# Designing a minibinder against MraZ

The target was the transcriptional regulator MraZ from the Patescibacteria group.

Target sequence: MYLGNYQTRFDQQKGRTAIPSSFRKQLGKKAIITKGYENSLMIIPVNDWEKVIGKVLDENFLSGFSRQTERFLLGNAFEISFDSQGRFIIPVNLREYAKLENETIFVGVGNRVEMWDKKVWEKNNQYLDENIAQLSEKLDEKQRTK

Starting binder sequence: SEEEEATAKFVKAMMKKGTSEKDAKDDLEIFKVHAKSVIANGGSADQALEDFMAFLDEDDDDIREALQMMLKVIQQ

Backbone model:
């Protein structure tokens, strides 16, 4: 189970960062990286890849955009390998999508790891803090109308 | 095999620079995974090589030559 929030450096010239050791121990030597939502990246264990991505796709099934969601997630998925220090190369198109600069945040979200540019993460996290009550109210309304 | 020869050359060159055999093999696996991904997505073998040389922060001709041998194996 992936939990916690870790800040690391991203080296733009080398396209290099290091995954936190707690996440690397759970992921093993290889993982799948792809686009996440809101300019994030998802890092998923190879052994659980189909299960994790299947759950993410089910969460979007009722949106009516399942082919576009599959293309977004599956069409941008790459295998990555870690060294003994947890270092890895991020594919260039994923660096561009995530707007990676100098600092990154690795976030455990239960069944997977997310990777964010620090500035993007802070902006997104501030939005959530300000709007969480409204988001909860909208979810409750949907549940009541069922 | 050509892959075994490329591996041995890369590992030897990395160990000469002070890298352990285990770490050199891990680094080579990073290269192989990255190169296959770049090529599969329409990128060039030369781009994959330069990405990895930057990752290593190296400019060693023996390392570059070993990686070029490995690229030939990957592109077969």
């Amino acid at each position: 189970m992936y939990l916690g929030n870790y800040q690391t450096r991203f080296d733009q010239q080398k396209g290099r960062t290091a995954i936190p050791s707690s996440f690397r121990k759970q992921l093993g030597k290889k993982a799948i990286i792809t686009k996440g939502y809101e300019n994030s990246l998802m890092i998923i264990p190879v052994n659980d890849w189909e299960k994790v991505i299947g759950k993410v796709l089910d969460e979007n099934f009722l949106s009516g955009f399942s082919r576009q969601t599959e293309r977004f997630l599956l069409g941008n998925a790459f295998e990555i390998s870690f060294d003994s220090q947890g270092r890895f190369i991020i594919p260039v198109n994923l660096r561009e999508y995530a707007k990676l600069e100098n600092e990154t945040i690795f976030v455990g979200v239960g069944n997977r790891v997310e990777m964010w540019d620090k500035k993007v993460w802070e902006k997104n996290n501030q939005y959530l803090d300000e709007n969480i009550a409204q988001l909860s109210e909208k979810l409750d309304e949907k549940q009541r109308t069922k | 095999s050509e892959e075994e020869e490329a591996t041995a050359k890369f590992v030897k060159a990395m160990m000469k620079k002070g890298t352990s055999e285990k770490d050199a093999k891990d680094d080579l696996e990073i290269f192989k995974v990255h190169a296959k991904s770049v090529i599969a997505n329409g990128g060039s073998a030369d781009q994959a090589l330069e990405d990895f040389m930057a990752f290593l922060d190296e400019d060693d001709d023996d390392i570059r030559e070993a990686l070029q041998m490995m690229l030939k194996v990957i592109q077969q």

All structures and outcomes described here were computed, and none was measured in a laboratory.

## Helices 2 and 3 at the target's strands

Design 1 carried Phe55→Glu, and the binder was predicted to hold the target far less firmly than the starting design did. In helix 3, Phe55 had rested against the target's Arg16, Arg87, Phe88 and Ile89, with a backbone hydrogen bond to Arg16. The variant had no reliable pose. Although glutamate might seem a good partner for arginines, it probably could not replace the ring's broad nonpolar surface. Phe55 was kept.

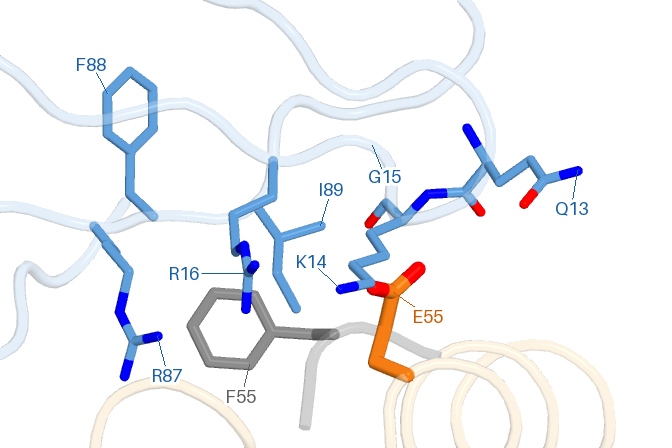
Phe55→Glu on the earlier pose near the target's Arg16, Arg87, Phe88 and Ile89, with the old side chain gray, the new one orange and target residues blue. Each close-up shows one of several predicted models, with close polar atoms joined by dashes; the description keeps to bonds found in a majority of the models.

Design 2, the Ile30→Lys variant, was computed to be a worse binder than the starting design. Ile30, in helix 2, had lain against the target's Ser81, Phe82, Asp83 and Ile89, and with lysine no pose could be assigned confidently. A flexible, charged side chain may have suited this close packing poorly, even with Asp83 nearby. Ile30 stayed.

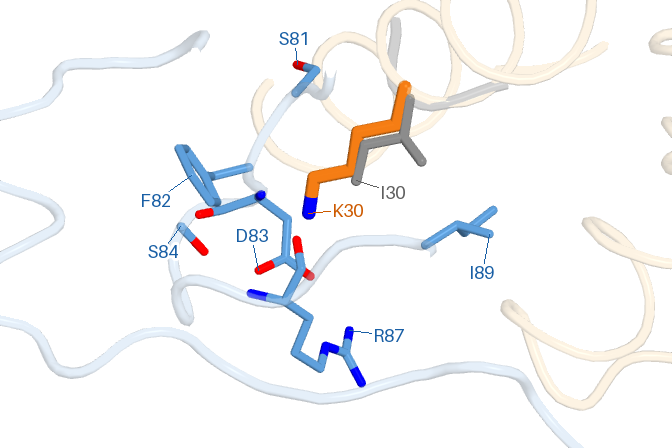
Ile30→Lys on the earlier pose, beside the target's Ser81, Phe82, Asp83 and Ile89.

In design 3, His34→Tyr seemed to help predicted binding. The histidine, in helix 2, had packed only against the target's Ile89, whereas tyrosine also reached Pro91. Aromatic rings pack well against proline, and this gain plausibly outweighed the loss of contacts between binder Ile30 and target Ile89 and between binder Phe55 and target Arg87. This became the best design so far.

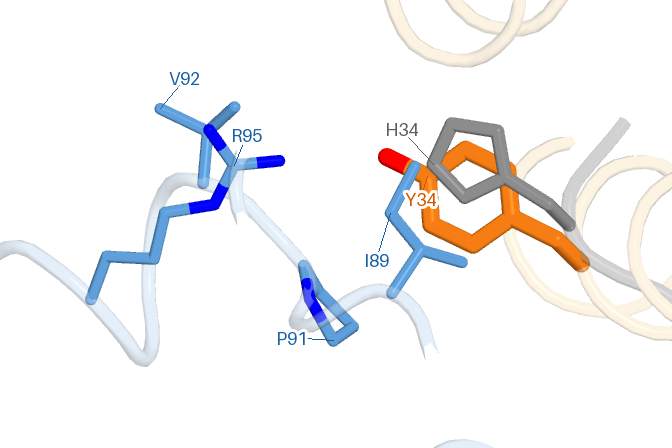
His34→Tyr beside the target's Ile89, Pro91 and Val92.

## The polar edge and neighboring positions

Design 4 introduced Asp23→Glu, and its modelled complex was likely no different in strength from that of design 3. Asp23, in helix 2, had hydrogen-bonded to the target's Ser84 at the start but by now only grazed it. Glutamate made no lasting contact, so little appeared to be at stake. The substitution was not retained.

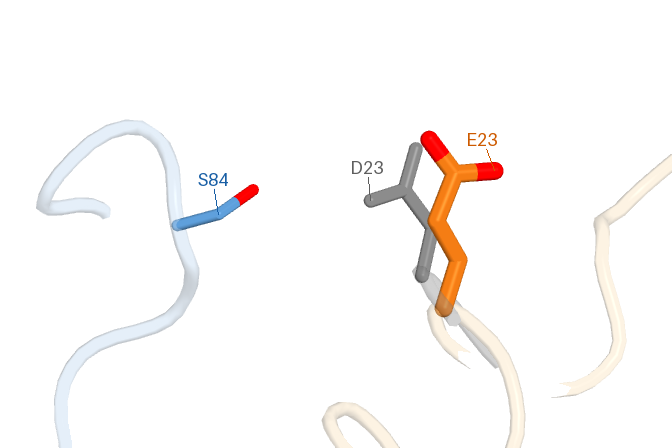
Asp23→Glu near the target's Ser84.

Design 5 combined Asp26→Tyr, Asp27→Asn, Phe52→Leu and Asp57→Gln, which probably impaired binding severely in the prediction. Asp26 had formed a salt bridge with the target's Lys29, Phe52 had brushed Ile89, and Asp57, in a loop, had lain against Lys14. Neutralizing Asp27 might have eased repulsion from the target's Asp83, but the variant had no dependable pose. Losing acids beside the two lysines may have mattered, though no single substitution could be blamed. The set was discarded.

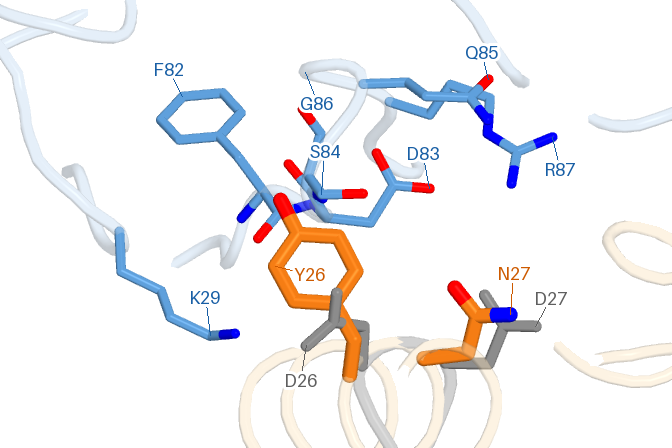
Asp26→Tyr and Asp27→Asn on the earlier pose, near the target's Lys29, Asp83 and Ser84.

With Lys22→Ile, Asp27→Leu, Ile30→Leu and Tyr34→Lys, design 6 was predicted to hold the target much less firmly than design 3. All four lay in helix 2, where Lys22 had skimmed the target's Ser84 and Asp27 had sat near Asp83. The other two substitutions reshaped the side chain on the target's Ser81 to Asp83 and removed the ring from Ile89 and Pro91. Either could have contributed to the loss of a clear pose, and none of the four was kept.

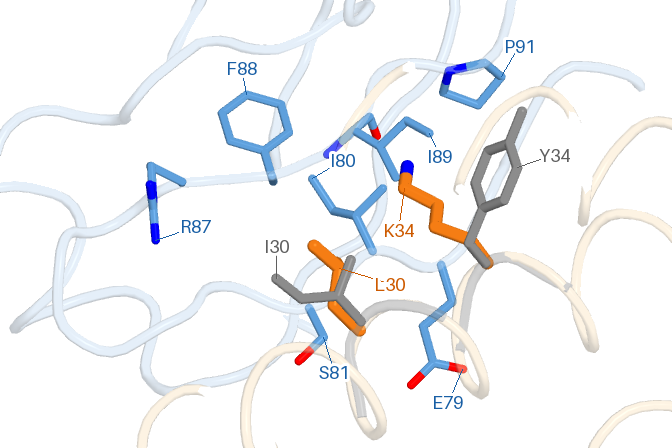
Ile30→Leu and Tyr34→Lys on the earlier pose, near the target's Ser81, Ile89 and Pro91.

## Helix 3 and the surrounding surface

Design 7, the Asp51→Leu variant, was computed to be a far worse binder than the best design so far. Asp51, in helix 3, had only lightly touched the target's Ile89 and Val92. Leucine would seem a natural match for those nonpolar residues, yet no reliable pose emerged. The contacts did not explain the result, and the substitution was dropped.

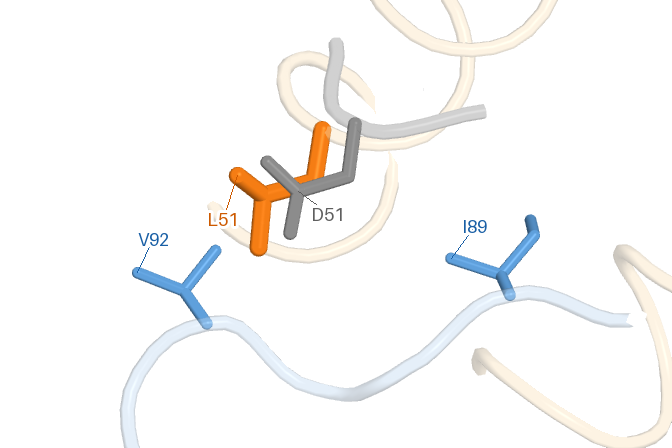
Asp51→Leu beside the target's Ile89 and Val92.

In design 8, Asp51→Arg seemed to hurt predicted binding greatly, again leaving the pose uncertain. Since both a nonpolar and a positive replacement fared badly, the aspartate's charge or small size may have mattered in a way that its faint contacts did not reveal. Asp51 remained.

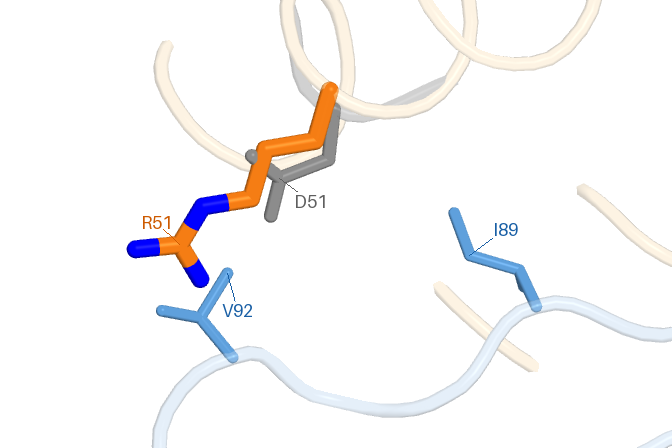
Asp51→Arg on the earlier pose, beside the target's Ile89 and Val92.

Design 9 bore Asp26→Lys, Val33→Thr, Val38→Asp and Phe55→Val, and its modelled complex was likely about as tight as that of design 3. The pose, however, was different. Position 26 exchanged a salt bridge with the target's Lys29 for one with Glu103, and position 33 left Glu79, Ile80 and Ser81 for Gln7. Position 38 grazed Tyr6 instead of Phe78, while position 55 moved from Arg16, Phe88 and Ile89 to Arg9 and Ala18. The similar outcome therefore did not show that the original site tolerated these substitutions. Design 3 remained the best so far.

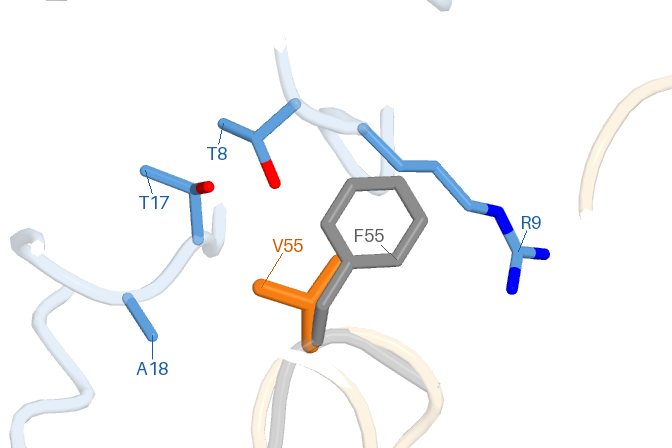
Phe55→Val with the old binder laid onto the new pose, near the target's Arg9 and Ala18.

In design 10, Phe52→Arg probably weakened predicted binding by a large margin. Phe52 had made only glancing contact with the target's Ile89, too little to explain why the variant lacked a dependable pose. One possibility was that a charge disturbed the packing between the binder's own helices. Arginine was not kept.

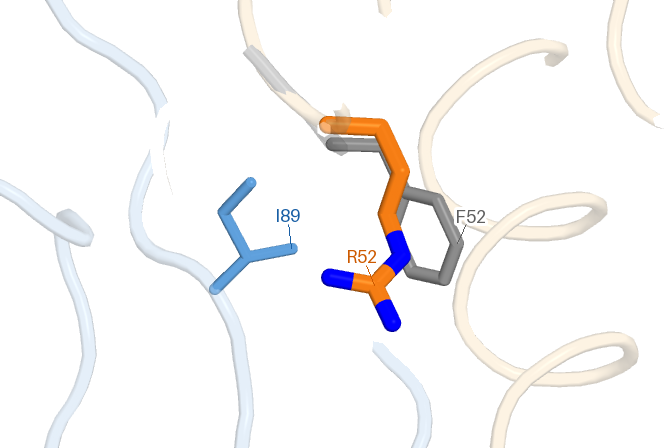
Phe52→Arg on the earlier pose, near the target's Ile89.

## Helix 2 along Pro91 and Phe78

With Tyr34→Phe, design 11 was predicted to hold the target more firmly than design 3. Both rings packed against the target's Ile89 and Pro91, so the contacts alone did not account for the gain. The hydroxyl had no evident hydrogen-bond partner on the target, and a plain ring may have suited this nonpolar patch better. Design 11 became the best so far.

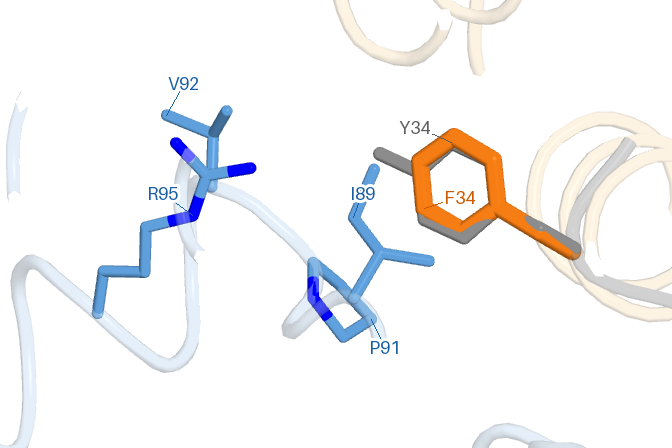
Tyr34→Phe beside the target's Ile89, Pro91 and Val92.

Design 12, with Lys9→Leu, Asp23→Glu, Val38→Ile and Phe52→Val, was computed to be a better binder than design 11. Position 9, in helix 1, had no steady target contact before or after, and position 23 shifted from grazing the target's Ser84 to grazing Gln85. Ile38 packed on Phe78 as valine had, and Val52 still only brushed Ile89.

Elsewhere, the binder's Asp26, Val33 and Ser37 gained packing against the target's Asp83, Lys30 and Glu79, respectively. Helix 2 may thus have settled more closely, but no single substitution could be credited. All four were carried forward in the new best design so far.

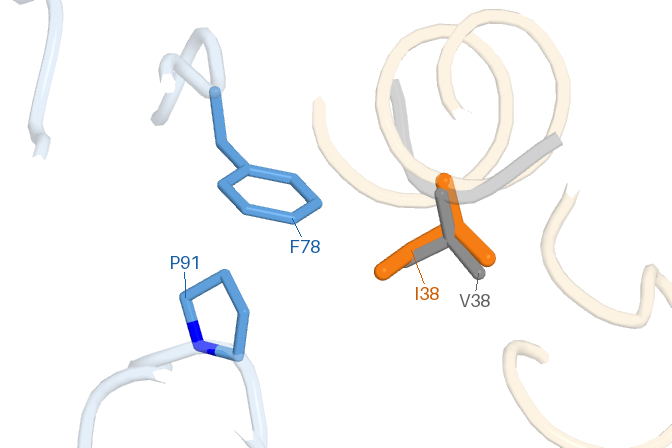
Val38→Ile near the target's Phe78 and Pro91.

In design 13, Glu29→Ala, Ile30→Gly, Phe34→Leu and Asn41→Leu together seemed to hurt predicted binding badly. Along helix 2, Glu29 had formed a salt bridge with the target's Lys30, Ile30 had covered Ser81 to Asp83, and Phe34 had covered Ile89 and Pro91. Asn41 had packed on Phe78 and hydrogen-bonded to the backbone of Ala77. The substitutions removed polar groups and packing surface at once, and glycine also tends to destabilize helices. No clear pose remained, and the set was rejected.

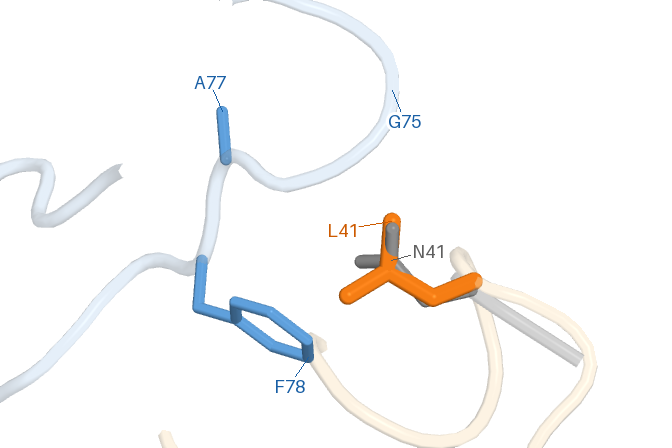
Asn41→Leu on the earlier pose, near the target's Gly75, Ala77 and Phe78.

## Position 30 and the loop at Asp57

Design 14 bore Lys22→Tyr, Ile30→Val, Val52→Met and Asp57→Thr, and its modelled complex was likely much looser than that of design 12. Lys22 and Val52 had made only marginal contacts, with the target's Ser84 and Ile89. Valine shortened the side chain lying on Ser81 to Asp83, and threonine could not preserve Asp57's salt bridge with the target's Lys14. These were plausible but unseparated causes of the uncertain pose, and none of the substitutions was retained.

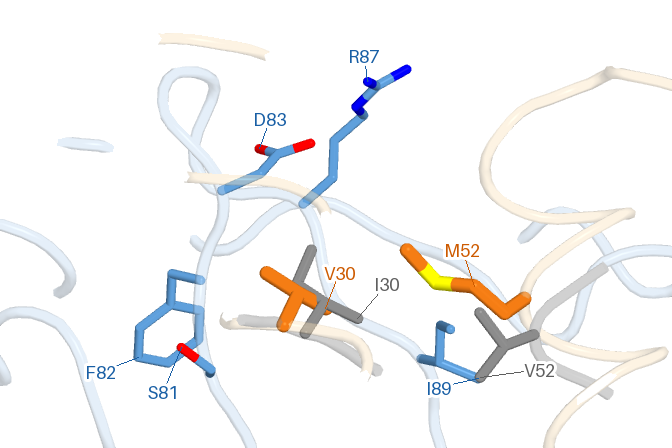
Ile30→Val and Val52→Met near the target's Ser81, Phe82, Asp83 and Ile89.

Design 15 combined Ile30→Leu, Ile38→Leu, Phe55→Leu and Asp57→Pro, which probably impaired predicted binding severely. The leucines preserved nonpolar character but changed the shapes presented to the target's Ser81 to Asp83, its Phe78 and the patch around Arg16 and Phe88. Proline removed the charge that had paired with Lys14 and would have constrained the loop. The variant had no reliable pose, for reasons that could not be separated, and was set aside.

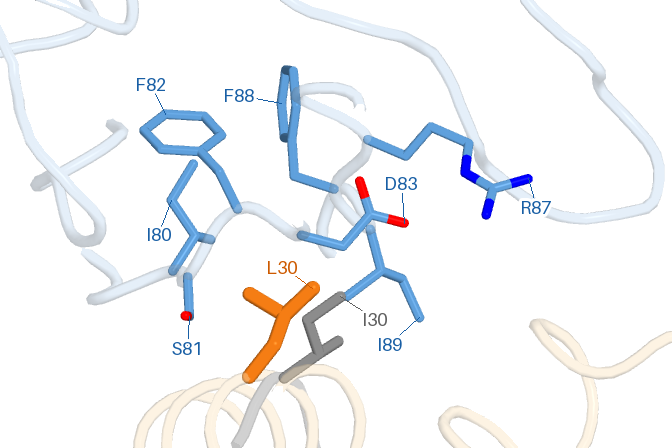
Ile30→Leu on the earlier pose, near the target's Ser81, Phe82, Asp83 and Ile89.

## Small side chains in helices 2 and 1

With Ser37→Thr, design 16 was predicted to hold the target far less firmly than design 12. Ser37, in helix 2, had fitted against the target's Phe78 and Glu79 and hydrogen-bonded to the Glu79 backbone. Threonine kept the hydroxyl, yet no dependable pose was found. Its extra methyl group may have crowded the strand or turned the hydroxyl away. Serine stayed.

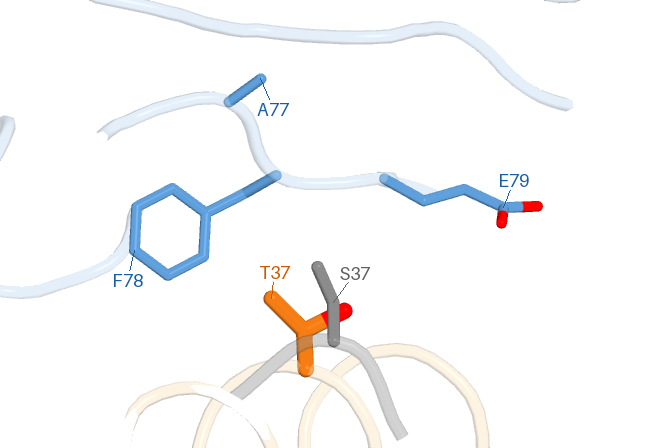
Ser37→Thr beside the target's Ala77, Phe78 and Glu79.

Design 17, the Ala8→Glu variant, was computed to be about as good a binder as design 12. Neither residue at this helix 1 position made steady contact with the target, consistent with the lack of effect. The substitution was not carried forward.

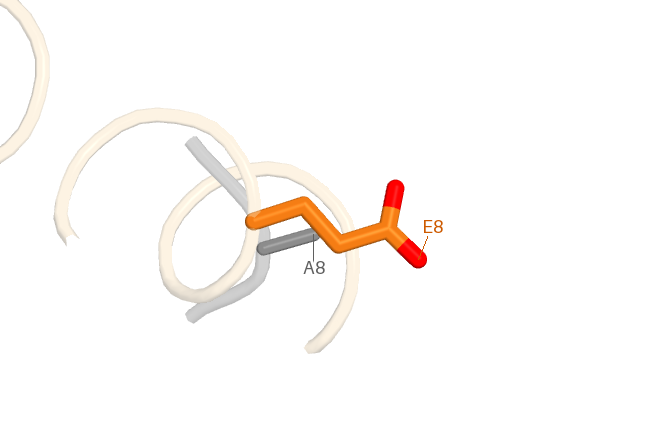
Ala8→Glu, with no target residue close enough to be drawn.

## The interface as a whole

Design 12 was the best overall, differing from the start by Lys9→Leu, Asp23→Glu, His34→Phe, Val38→Ile and Phe52→Val. It was predicted to bind far better than the starting design, and its interface was modelled with confidence.

Final binder sequence: SEEEEATALFVKAMMKKGTSEKEAKDDLEIFKVFAKSIIANGGSADQALEDVMAFLDEDDDDIREALQMMLKVIQQ

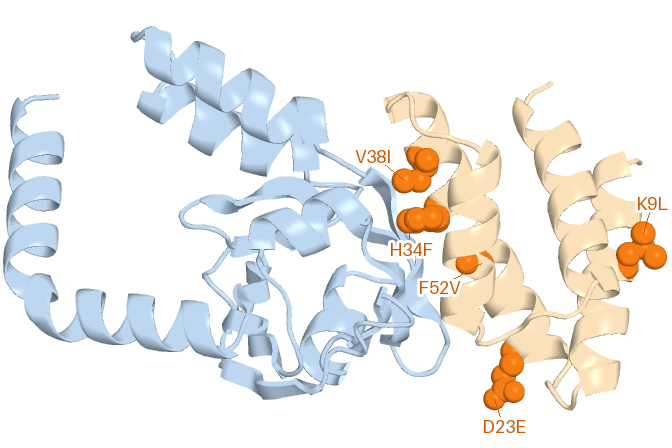
The final complex, with the target pale blue, the binder pale orange and the side chains that differ from the start as orange spheres.

The predictions favored a binder that laid helix 2 along the target's Phe78 to Asp83, with nonpolar Ile30, Val33 and Ile38 supplying packing. They favored aromatic rings at binder position 34, against Ile89 and Pro91, and at position 55, against Arg16 and Arg87 to Ile89. At position 34, phenylalanine was preferred to tyrosine, and tyrosine to histidine. Position 37 favored a small serine able to hydrogen-bond to the target's backbone.

Around this core, the binder's Asn41 and Asp26 bonded to the backbone of the target's Ala77 and Ser84, while its Glu29 and Asp57 paired with the target's Lys30 and Lys14. None of these four was changed alone, so their individual worth remained uncertain.

The predictions argued against lysine at position 30, arginine at 52, glutamate at 55, threonine at 37, and leucine or arginine in place of Asp51. They also favored leaving Ile30 intact, since every design that altered it fared worse, although most of those carried other substitutions too.